# Designing a nanobody against an MGMT family protein

The target is an MGMT family protein from Propioniciclava.

Target sequence: MPPEHADAIARVLLAVSVIPAGRVATYGDIGRVAGVGPRQVGAVLRDHDEREQGASVPWWRVLSASGTSPVLDAARPFWDAEGITVDASGRGCRLRAYRADPHQLAADYAAALTAGAAGPDGRGVTLS

Starting nanobody binder, numbered sequentially along the chain: QVQLVESGGGLVRTGGSLRLSCAASGSLSGLVITKWYRQAPGLQREWIATIISSRFKRYASSVEGRFTGSRENEETVYLYLNNLEPEDTAVYYCEVFDLLRQKSYWGQGTQVTVSS

Predicted structure:
Amino acid sequence: MPPEHADAIARVLLAVSVIPAGRVATYGDIGRVAGVGPRQVGAVLRDHDEREQGASVPWWRVLSASGTSPVLDAARPFWDAEGITVDASGRGCRLRAYRADPHQLAADYAAALTAGAAGPDGRGVTLS
Amino acid sequence: QVQLVESGGGLVRTGGSLRLSCAASGSLSGLVITKWYRQAPGLQREWIATIISSRFKRYASSVEGRFTGSRENEETVYLYLNNLEPEDTAVYYCEVFDLLRQKSYWGQGTQVTVSS
């Protein structure tokens, strides 16, 4: 895998990882944060889908610009746990209700790249 | 289970150099972000470097130009400390965040002491 491709994958996965539980982001939202196009975000998430091996990367929080998910059936249990309600279309959720603030998302991404924290005894720090 | 070990610390004179290593025991996913921090006694832990790949590296302004990170392989990252000053005296820690597992691993730290 070429080094520049691995960089894009890591940046996309990090950006997805900082979407708060109970919130969603569009492929375009993630693309702007990670510095890639929305099609590349989609490709990264499809290629690194952990659905069969458990839900490590929160892929269920990323939707189309219309608020739809092509994998809604797989996303439903995670949405139920996080309080994201399927809309009347049955294909997604209302973005106006659940979309993470793009400015806060960019700030959280930047913070995830750089951090100051109290003492090293906080082992096992997890991004939420 | 993955465990991290920092090494390469020690006592050096002002202007000296050290190479720190952050080595993982066990298997990581291959998609990781490695960060370096330091903590002097009585101070807050300070972020100093983030290494994703050979092309994506970021440094705190306090060390930029003097410290350089490099990835040796999936399990090992180095931090080269050059032109050391007494203010660089600290315990240095690495953190590895495994993106696919959504989990951070920390080492125990390695002491760097810079004498006048």
């Amino acid at each position: 895998m070429p080094p520049e491709h691995a960089d894009a994958i890591a940046r996309v996965l990090l950006a997805v990882s900082v979407i708060p539980a109970g919130r969603v982001a569009t492929y375009g939202d993630i693309g702007r944060v990670a510095g890639v196009g929305p099609r590349q975000v989609g490709a990264v998430l499809r290629d690194h889908d952990e659905r069969e091996q458990g839900a490590s990367v929160p892929w269920w929080r990323v939707l189309s610009a219309s608020g739809t998910s092509p994998v809604l059936d797989a996303a439903r249990p995670f949405w139920d746990a996080e309080g994201i309600t399927v809309d009347a279309s049955g294909r997604g959720c209302r973005l106006r209700a659940y979309r993470a603030d793009p400015h806060q998302l960019a700030a959280d991404y930047a913070a995830a790249l750089t951090a100051g924290a109290a003492g090293p005894d906080g082992r096992g720090v997890t991004l939420s | 289970q993955v465990q991290l070990v920092e090494s390469g610390g020690g006592l050096v004179r002002t202007g000296g150099s050290l190479r720190l290593s952050c080595a993982a025991s066990g298997s990581l996913s291959g998609l990781v972000i490695t960060k370096w921090y330091r903590q002097a006694p009585g101070l807050q832990r300070e972020w100093i470097a983030t290494i994703i790949s050979s092309r994506f590296k970021r440094y705190a302004s306090s060390v930029e130009g003097r410290f350089t990170g490099s990835r040796e392989n999936e399990e090992t990252v180095y931090l080269y400390l050059n032109n050391l000053e007494p203010e660089d005296t600290a315990v240095y820690y690495c953190e590895v965040f495994d993106l696919l597992r959504q989990k951070s691993y920390w080492g125990q730290g390695t002491q760097v002491t810079v004498s006048s």

All structures and binding outcomes here are computed predictions, with no measurements behind them.

## The three binding loops

Does Ile52Met, in the binder's CDR2, leave the starting design's binding unchanged? No, predicted binding goes up. Isoleucine only grazes target Asp7, Ala10 and Leu113, whereas methionine rests against the helical residues Ala10 and Arg11. Its longer, unbranched chain probably reaches the helix more easily. Although binder Leu100 loses a backbone hydrogen bond to target Ser56, this candidate becomes the best design so far.

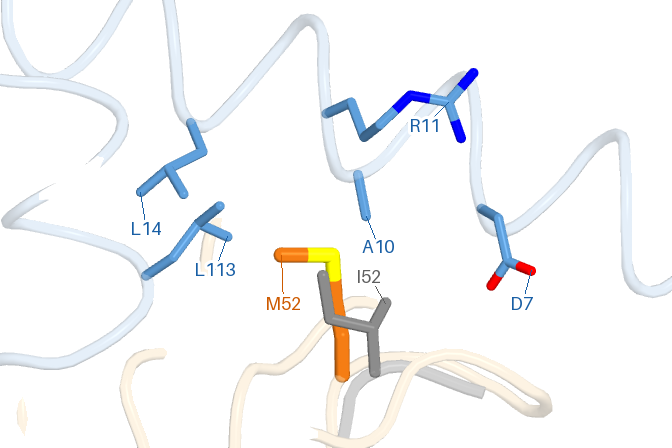
Ile52Met, with the old side chain in gray, the new one in orange, and target Asp7, Ala10, Arg11, Leu14 and Leu113 in blue. Only one of the repeated predictions is pictured each time, with dashes for its possible hydrogen bonds; the text follows the consensus of the predictions, so the two can differ.

Is Leu31Phe, in CDR1, beneficial, detrimental or neutral? It is predicted to be strongly detrimental. Leucine sits against target Ile9 and His48, but the phenylalanine candidate cannot be placed reliably on the target. A rigid ring may be too bulky for this spot, and Leu31 stays.

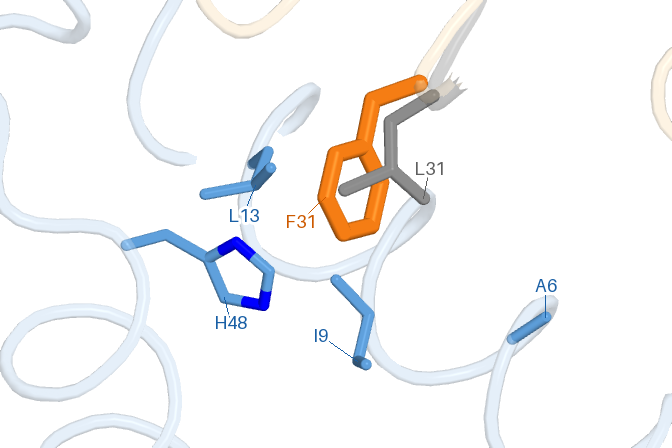
Leu31Phe laid onto the earlier pose, beside target Ala6, Ile9, Leu13 and His48.

If we make Leu100Ile in CDR3, do we lose affinity? Yes, predicted affinity falls sharply. Leucine leans on target His48, while isoleucine yields no dependable binding geometry. The two are the same size, so branching next to the backbone is the likely difficulty. Leu100 is retained.

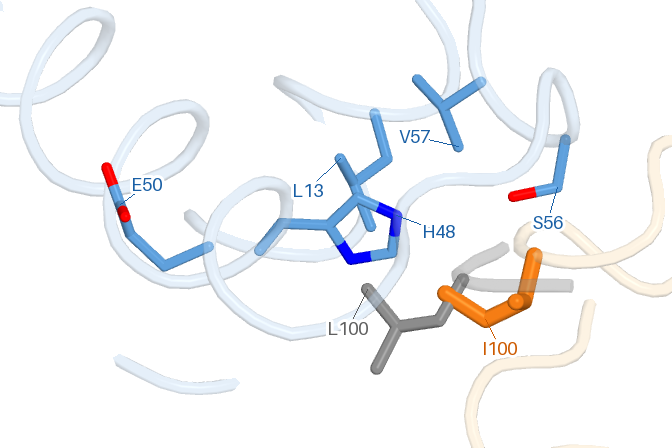
Leu100Ile near target Leu13, His48, Glu50, Ser56 and Val57.

Up, down or flat: how does Ser53Ala, in CDR2, move predicted binding? Up. Serine touches target Asp7 and hydrogen bonds to it. Alanine instead nestles against target Ala6 and bonds to Asp7 through its backbone. The backbones of binder Ser54 and Arg55 also gain hydrogen bonds to Asp7, and Ser54 meets target Pro3. Removing the hydroxyl seems to let the loop settle around the aspartate. Ala53 joins Met52 in the best design so far.

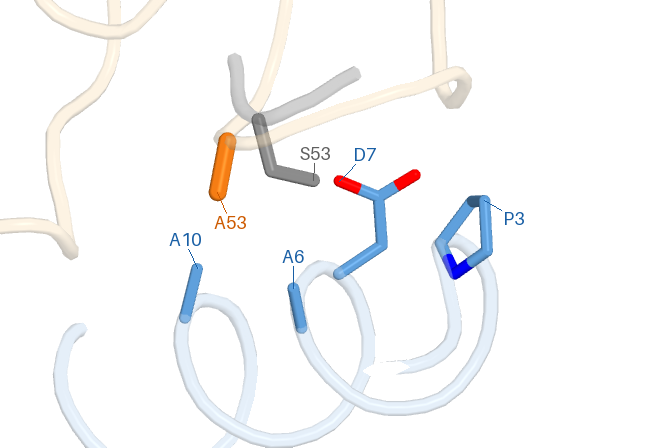
Ser53Ala beside target Pro3, Ala6, Asp7 and Ala10.

Does Lys35Glu, in CDR1, give the target a stronger partner than the best design so far? No, it is predicted to give a much weaker one. Lysine lies along target Leu113 and hydrogen bonds to the backbone of Ala112 and Ala115, where a helix ends. Carbonyl oxygens there suit a positive donor and would probably repel glutamate. No credible complex emerges, and Lys35 stays.

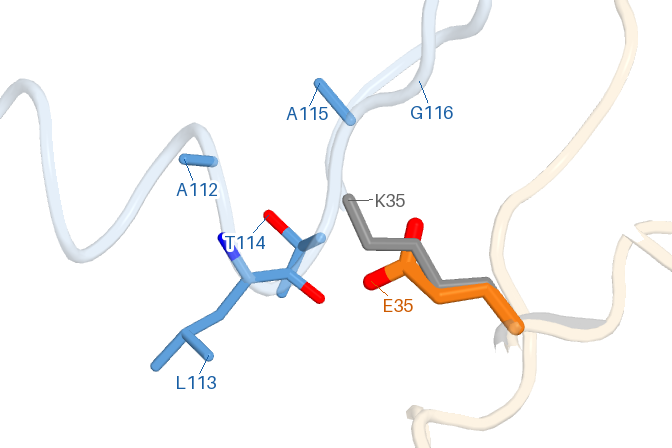
Lys35Glu laid onto the earlier pose, with target Ala112 through Gly116.

Does Met52Tyr, in CDR2, leave binding unchanged? No, modelled binding drops steeply. Methionine contacts target Arg11, but with tyrosine the binder's placement becomes uncertain. Since methionine outperforms both isoleucine and tyrosine, this site appears to favor reach combined with a slim, flexible shape. Met52 is kept.

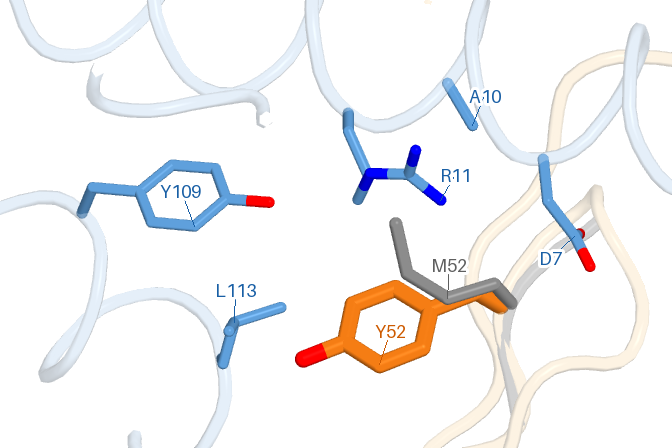
Met52Tyr laid onto the earlier pose, among target Asp7, Ala10, Arg11, Tyr109 and Leu113.

Which word fits Leu99Glu, in CDR3: beneficial, detrimental or neutral? Detrimental, by a large predicted margin. Leucine covers a nonpolar helical patch formed by target Ala10, Leu13 and Leu14. The glutamate candidate finds no convincing fit, plausibly because burying a charge there is costly, and it is set aside.

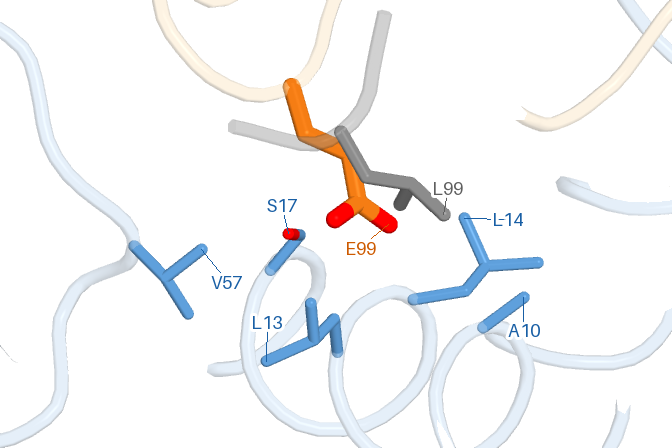
Leu99Glu laid onto the earlier pose, facing target Ala10, Leu13, Leu14, Ser17 and Val57.

If we make Arg55Ser in CDR2, do we lose affinity? No, we are predicted to gain it. Arginine touches target Pro3 and forms a salt bridge with Glu4. Serine gives these up, keeps the backbone hydrogen bond to target Asp7 and adds a side-chain bond to it. A short hydroxyl reinforcing this network may be worth more than a flexible salt bridge. Ser55 is carried forward with Met52 and Ala53.

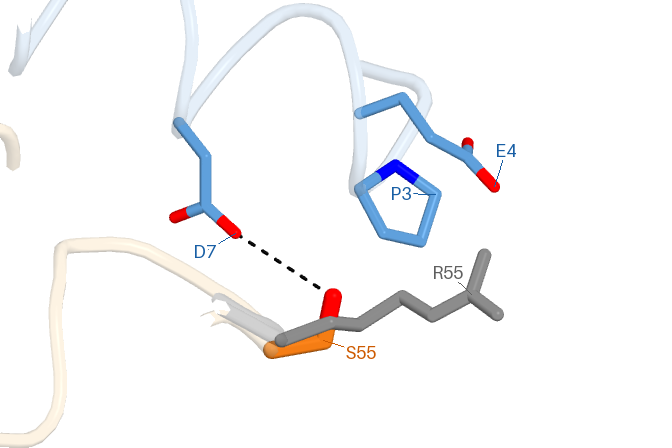
Arg55Ser beside target Pro3, Glu4 and Asp7.

## Along CDR3

Does Glu95Asp send binding up, down or nowhere? Down, in the prediction. Either acid only skims target loop residues Gly116 and Ala117, so local contacts do not explain the result. Elsewhere, binder Arg45 gains contact with target Val125, but binder Leu31 leaves target His48, and binder Ala53 loses its hold on target Ala6 and Asp7. Glu95 remains.

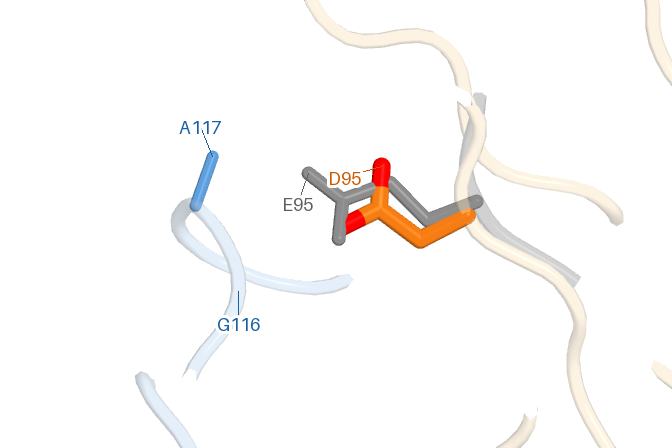
Glu95Asp near target Gly116 and Ala117.

Would Leu100Val make a stronger partner than the best design so far? No, a weaker one is expected. Leucine reaches target His48 and Glu50, while the shorter valine keeps only Glu50. In CDR2, Ser54 gains a hydrogen bond to target Asp7, and Phe56 trades packing against Asp7 for target Leu113. Valine branches next to the backbone as isoleucine does, which suggests that leucine's shape matters here. Leu100 stays.

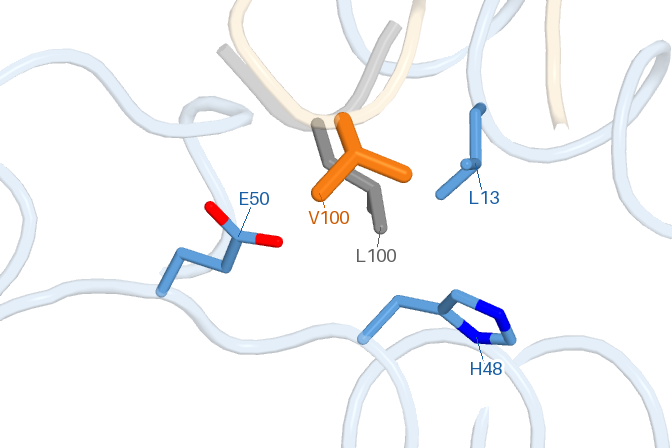
Leu100Val with target Leu13, His48 and Glu50.

Is binding unchanged by Leu99Val? No, computed binding falls a long way. Leucine spans target Ala10, Leu13 and Leu14, but valine holds only Leu13. Binder Phe56 gains contact with target Leu113 as Met52 loses it, and binder Leu31 and Ala53 part from target His48 and Ala6, respectively. Being nonpolar is apparently not enough without the length to cover the patch, and the mutation is dropped.

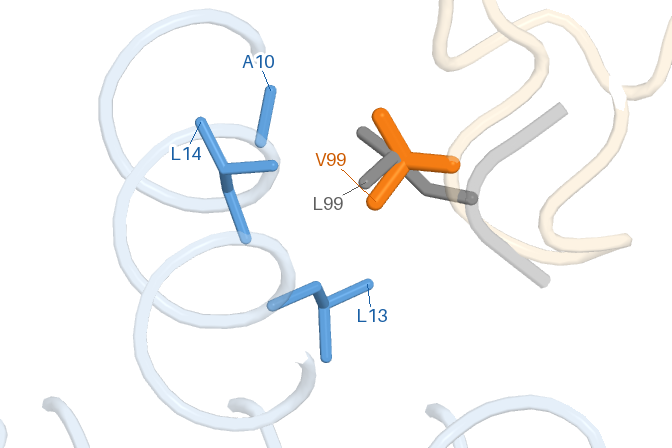
Leu99Val facing target Ala10, Leu13 and Leu14.

Should Leu99Arg be called beneficial, detrimental or neutral? The prediction is severely detrimental. Leucine's fit against target Ala10, Leu13 and Leu14 gives way to an unresolved binding mode. Arginine has ample length, but this greasy surface probably accommodates a positive charge as poorly as a negative one. Leu99 is retained.

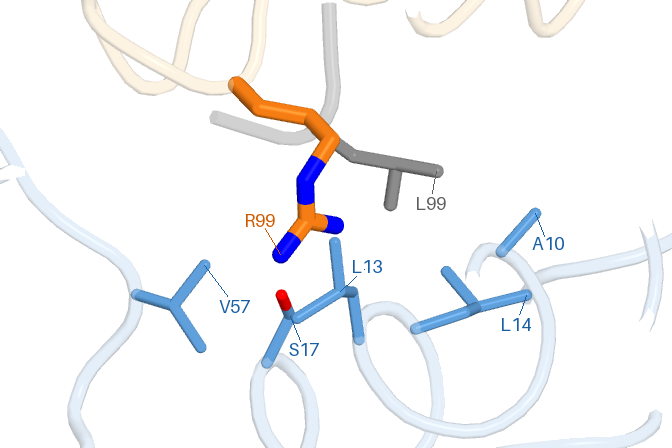
Leu99Arg laid onto the earlier pose, with target Ala10, Leu13, Leu14, Ser17 and Val57.

Does making Gln102His cost affinity? Yes, predicted affinity falls greatly. Glutamine hydrogen bonds to target Ser17 and lies against Ser56 and Val57, whereas histidine merely brushes Ser56. The ring likely cannot reproduce the amide's reach. Binder Leu31, Met52 and Leu99 also lose target His48, Leu113 and Leu13, respectively. New contacts from binder Ser54 to target Asp7, and from binder Phe56 to target Arg11 and Leu113, do not compensate. Gln102 stays.

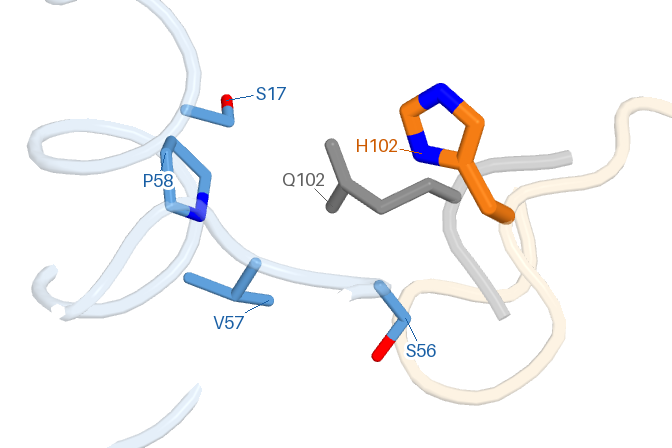
Gln102His beside target Ser17, Ser56, Val57 and Pro58.

With Arg101Gln, is modelled binding up, down or flat? Down. Both side chains make only glancing contact with target Ala55, which offers no clear explanation. The binder shifts, however, and its framework loses contacts: Tyr37 with target Gly116 and Val125, and Gln44 with target Thr126. The effect may be indirect, and Arg101 is kept.

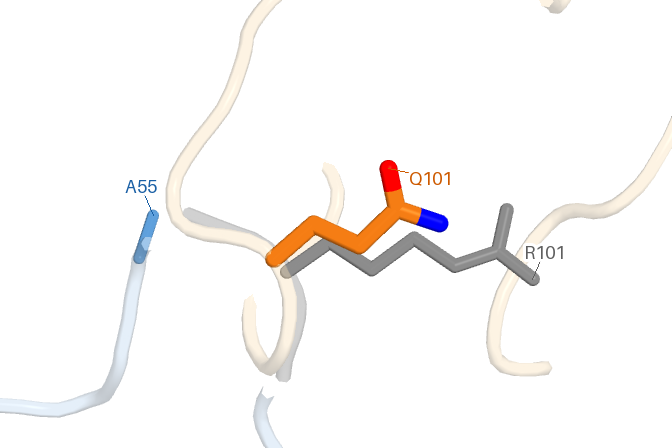
Arg101Gln near target Ala55.

Does Ser104Glu offer the target a stronger partner than the best design so far? No, the prediction is a weaker one. Serine hardly meets target Ala117, and glutamate is similarly loose against Ala117, Ala118 and Gly119. Binder Met52 loses target Ala10 and Leu113, while binder Phe56 picks up Leu113. The new charge has no evident partner, though its link to these distant changes is unclear. Ser104 remains.

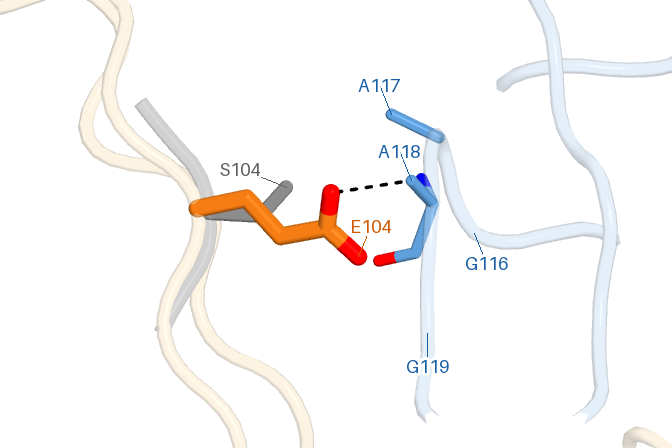
Ser104Glu alongside target Gly116 through Gly119.

Does Leu99Gly leave binding as it was? No, predicted binding goes far down. Glycine removes the side chain that covers target Ala10, Leu13 and Leu14, and no trustworthy complex results. It may also loosen the loop. Alongside valine, glutamate and arginine, this points to a need for substantial nonpolar bulk, so Leu99 stays.

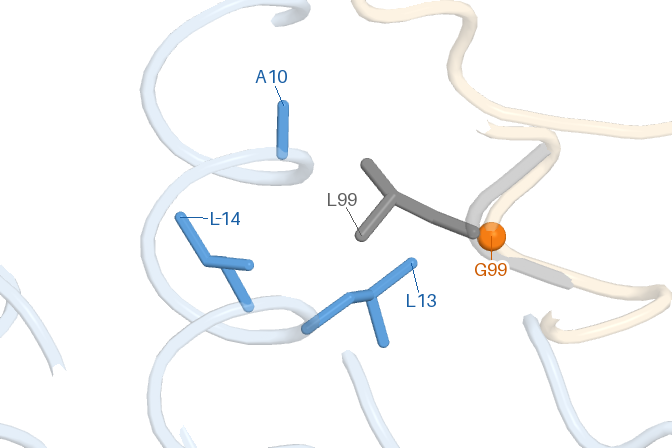
Leu99Gly laid onto the earlier pose, opposite target Ala10, Leu13 and Leu14.

## CDR2 and CDR1 at the helix ends

Is Phe56Ser, in CDR2, beneficial, detrimental or neutral? Roughly neutral, by prediction. The backbone hydrogen bond to target Asp7 persists, and a hydroxyl bond to Asp7 replaces the ring's packing. The binder shifts, with its Ser54 gaining a hydrogen bond to Asp7 and its Arg58 meeting target Leu113. Framework Tyr37, Gln44 and Arg45 lose their respective links to target Val125, Thr126 and Asp121. Gains and losses may cancel, and the best design so far keeps Phe56.

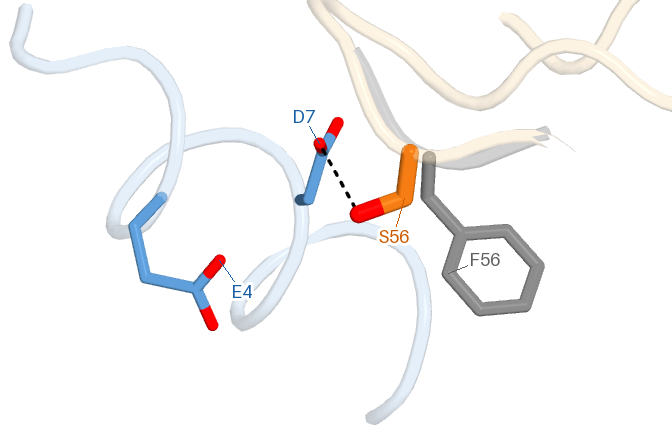
Phe56Ser beside target Glu4 and Asp7.

If we make Lys35Ala in CDR1, do we lose affinity? Yes, the expected loss is large. Alanine cannot supply lysine's hydrogen bonds to the backbone of target Ala112 and Ala115, and it offers little to lay against Leu113. The candidate has no well-defined placement. Since a neutral residue also fares badly, glutamate's result probably reflects the missing lysine and not just repulsion. Lys35 is retained.

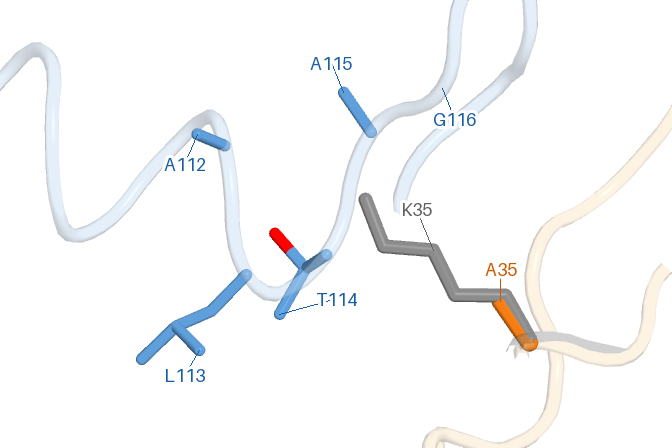
Lys35Ala laid onto the earlier pose, with target Ala112 through Gly116.

## The whole interface

The best design overall carries Ile52Met, Ser53Ala and Arg55Ser, all in CDR2. It is predicted to bind far better than the starting design, with moderate confidence in the modelled interface.

Final sequence: QVQLVESGGGLVRTGGSLRLSCAASGSLSGLVITKWYRQAPGLQREWIATIMASSFKRYASSVEGRFTGSRENEETVYLYLNNLEPEDTAVYYCEVFDLLRQKSYWGQGTQVTVSS

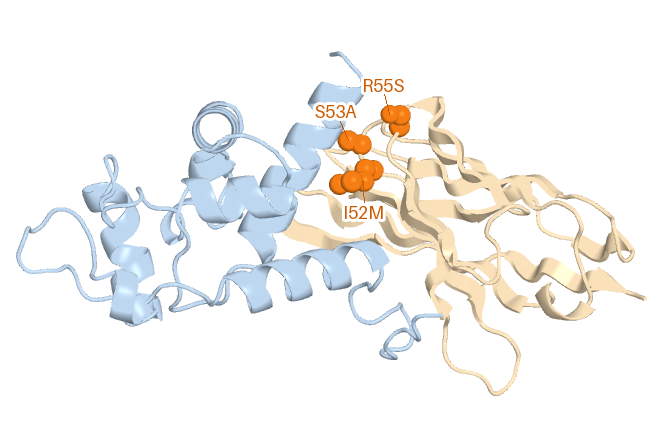
The final complex, with the target in pale blue, the binder in pale orange, and the side chains of Met52, Ala53 and Ser55 as orange spheres.

The predictions favor well-fitted nonpolar side chains on and beside the target's first helix. Binder Leu99 covers target Ala10, Leu13 and Leu14, flexible Met52 reaches target Ala10, Arg11 and Leu113, and binder Leu31 and Leu100 meet target His48. Small residues are favored at binder positions 53 and 55, where the CDR2 backbone hydrogen bonds to target Asp7. Position 56 tolerates either phenylalanine or serine.

The favored polar anchors are long: binder Lys35 for the target backbone at Ala112 and Ala115, and binder Gln102 for target Ser17. Framework Tyr37, Gln44 through Trp47, Tyr93 and Trp106 line the target's C-terminal tail, although no mutation tests them directly.

The predictions argue against charge or shorter side chains at binder position 99, aromatic rings at 31, 52 and 102, branching next to the backbone at 100, and removing the lysine at 35. They also favor keeping Glu95, Arg101 and Ser104 over the replacements tried, even though these binder residues scarcely meet the target.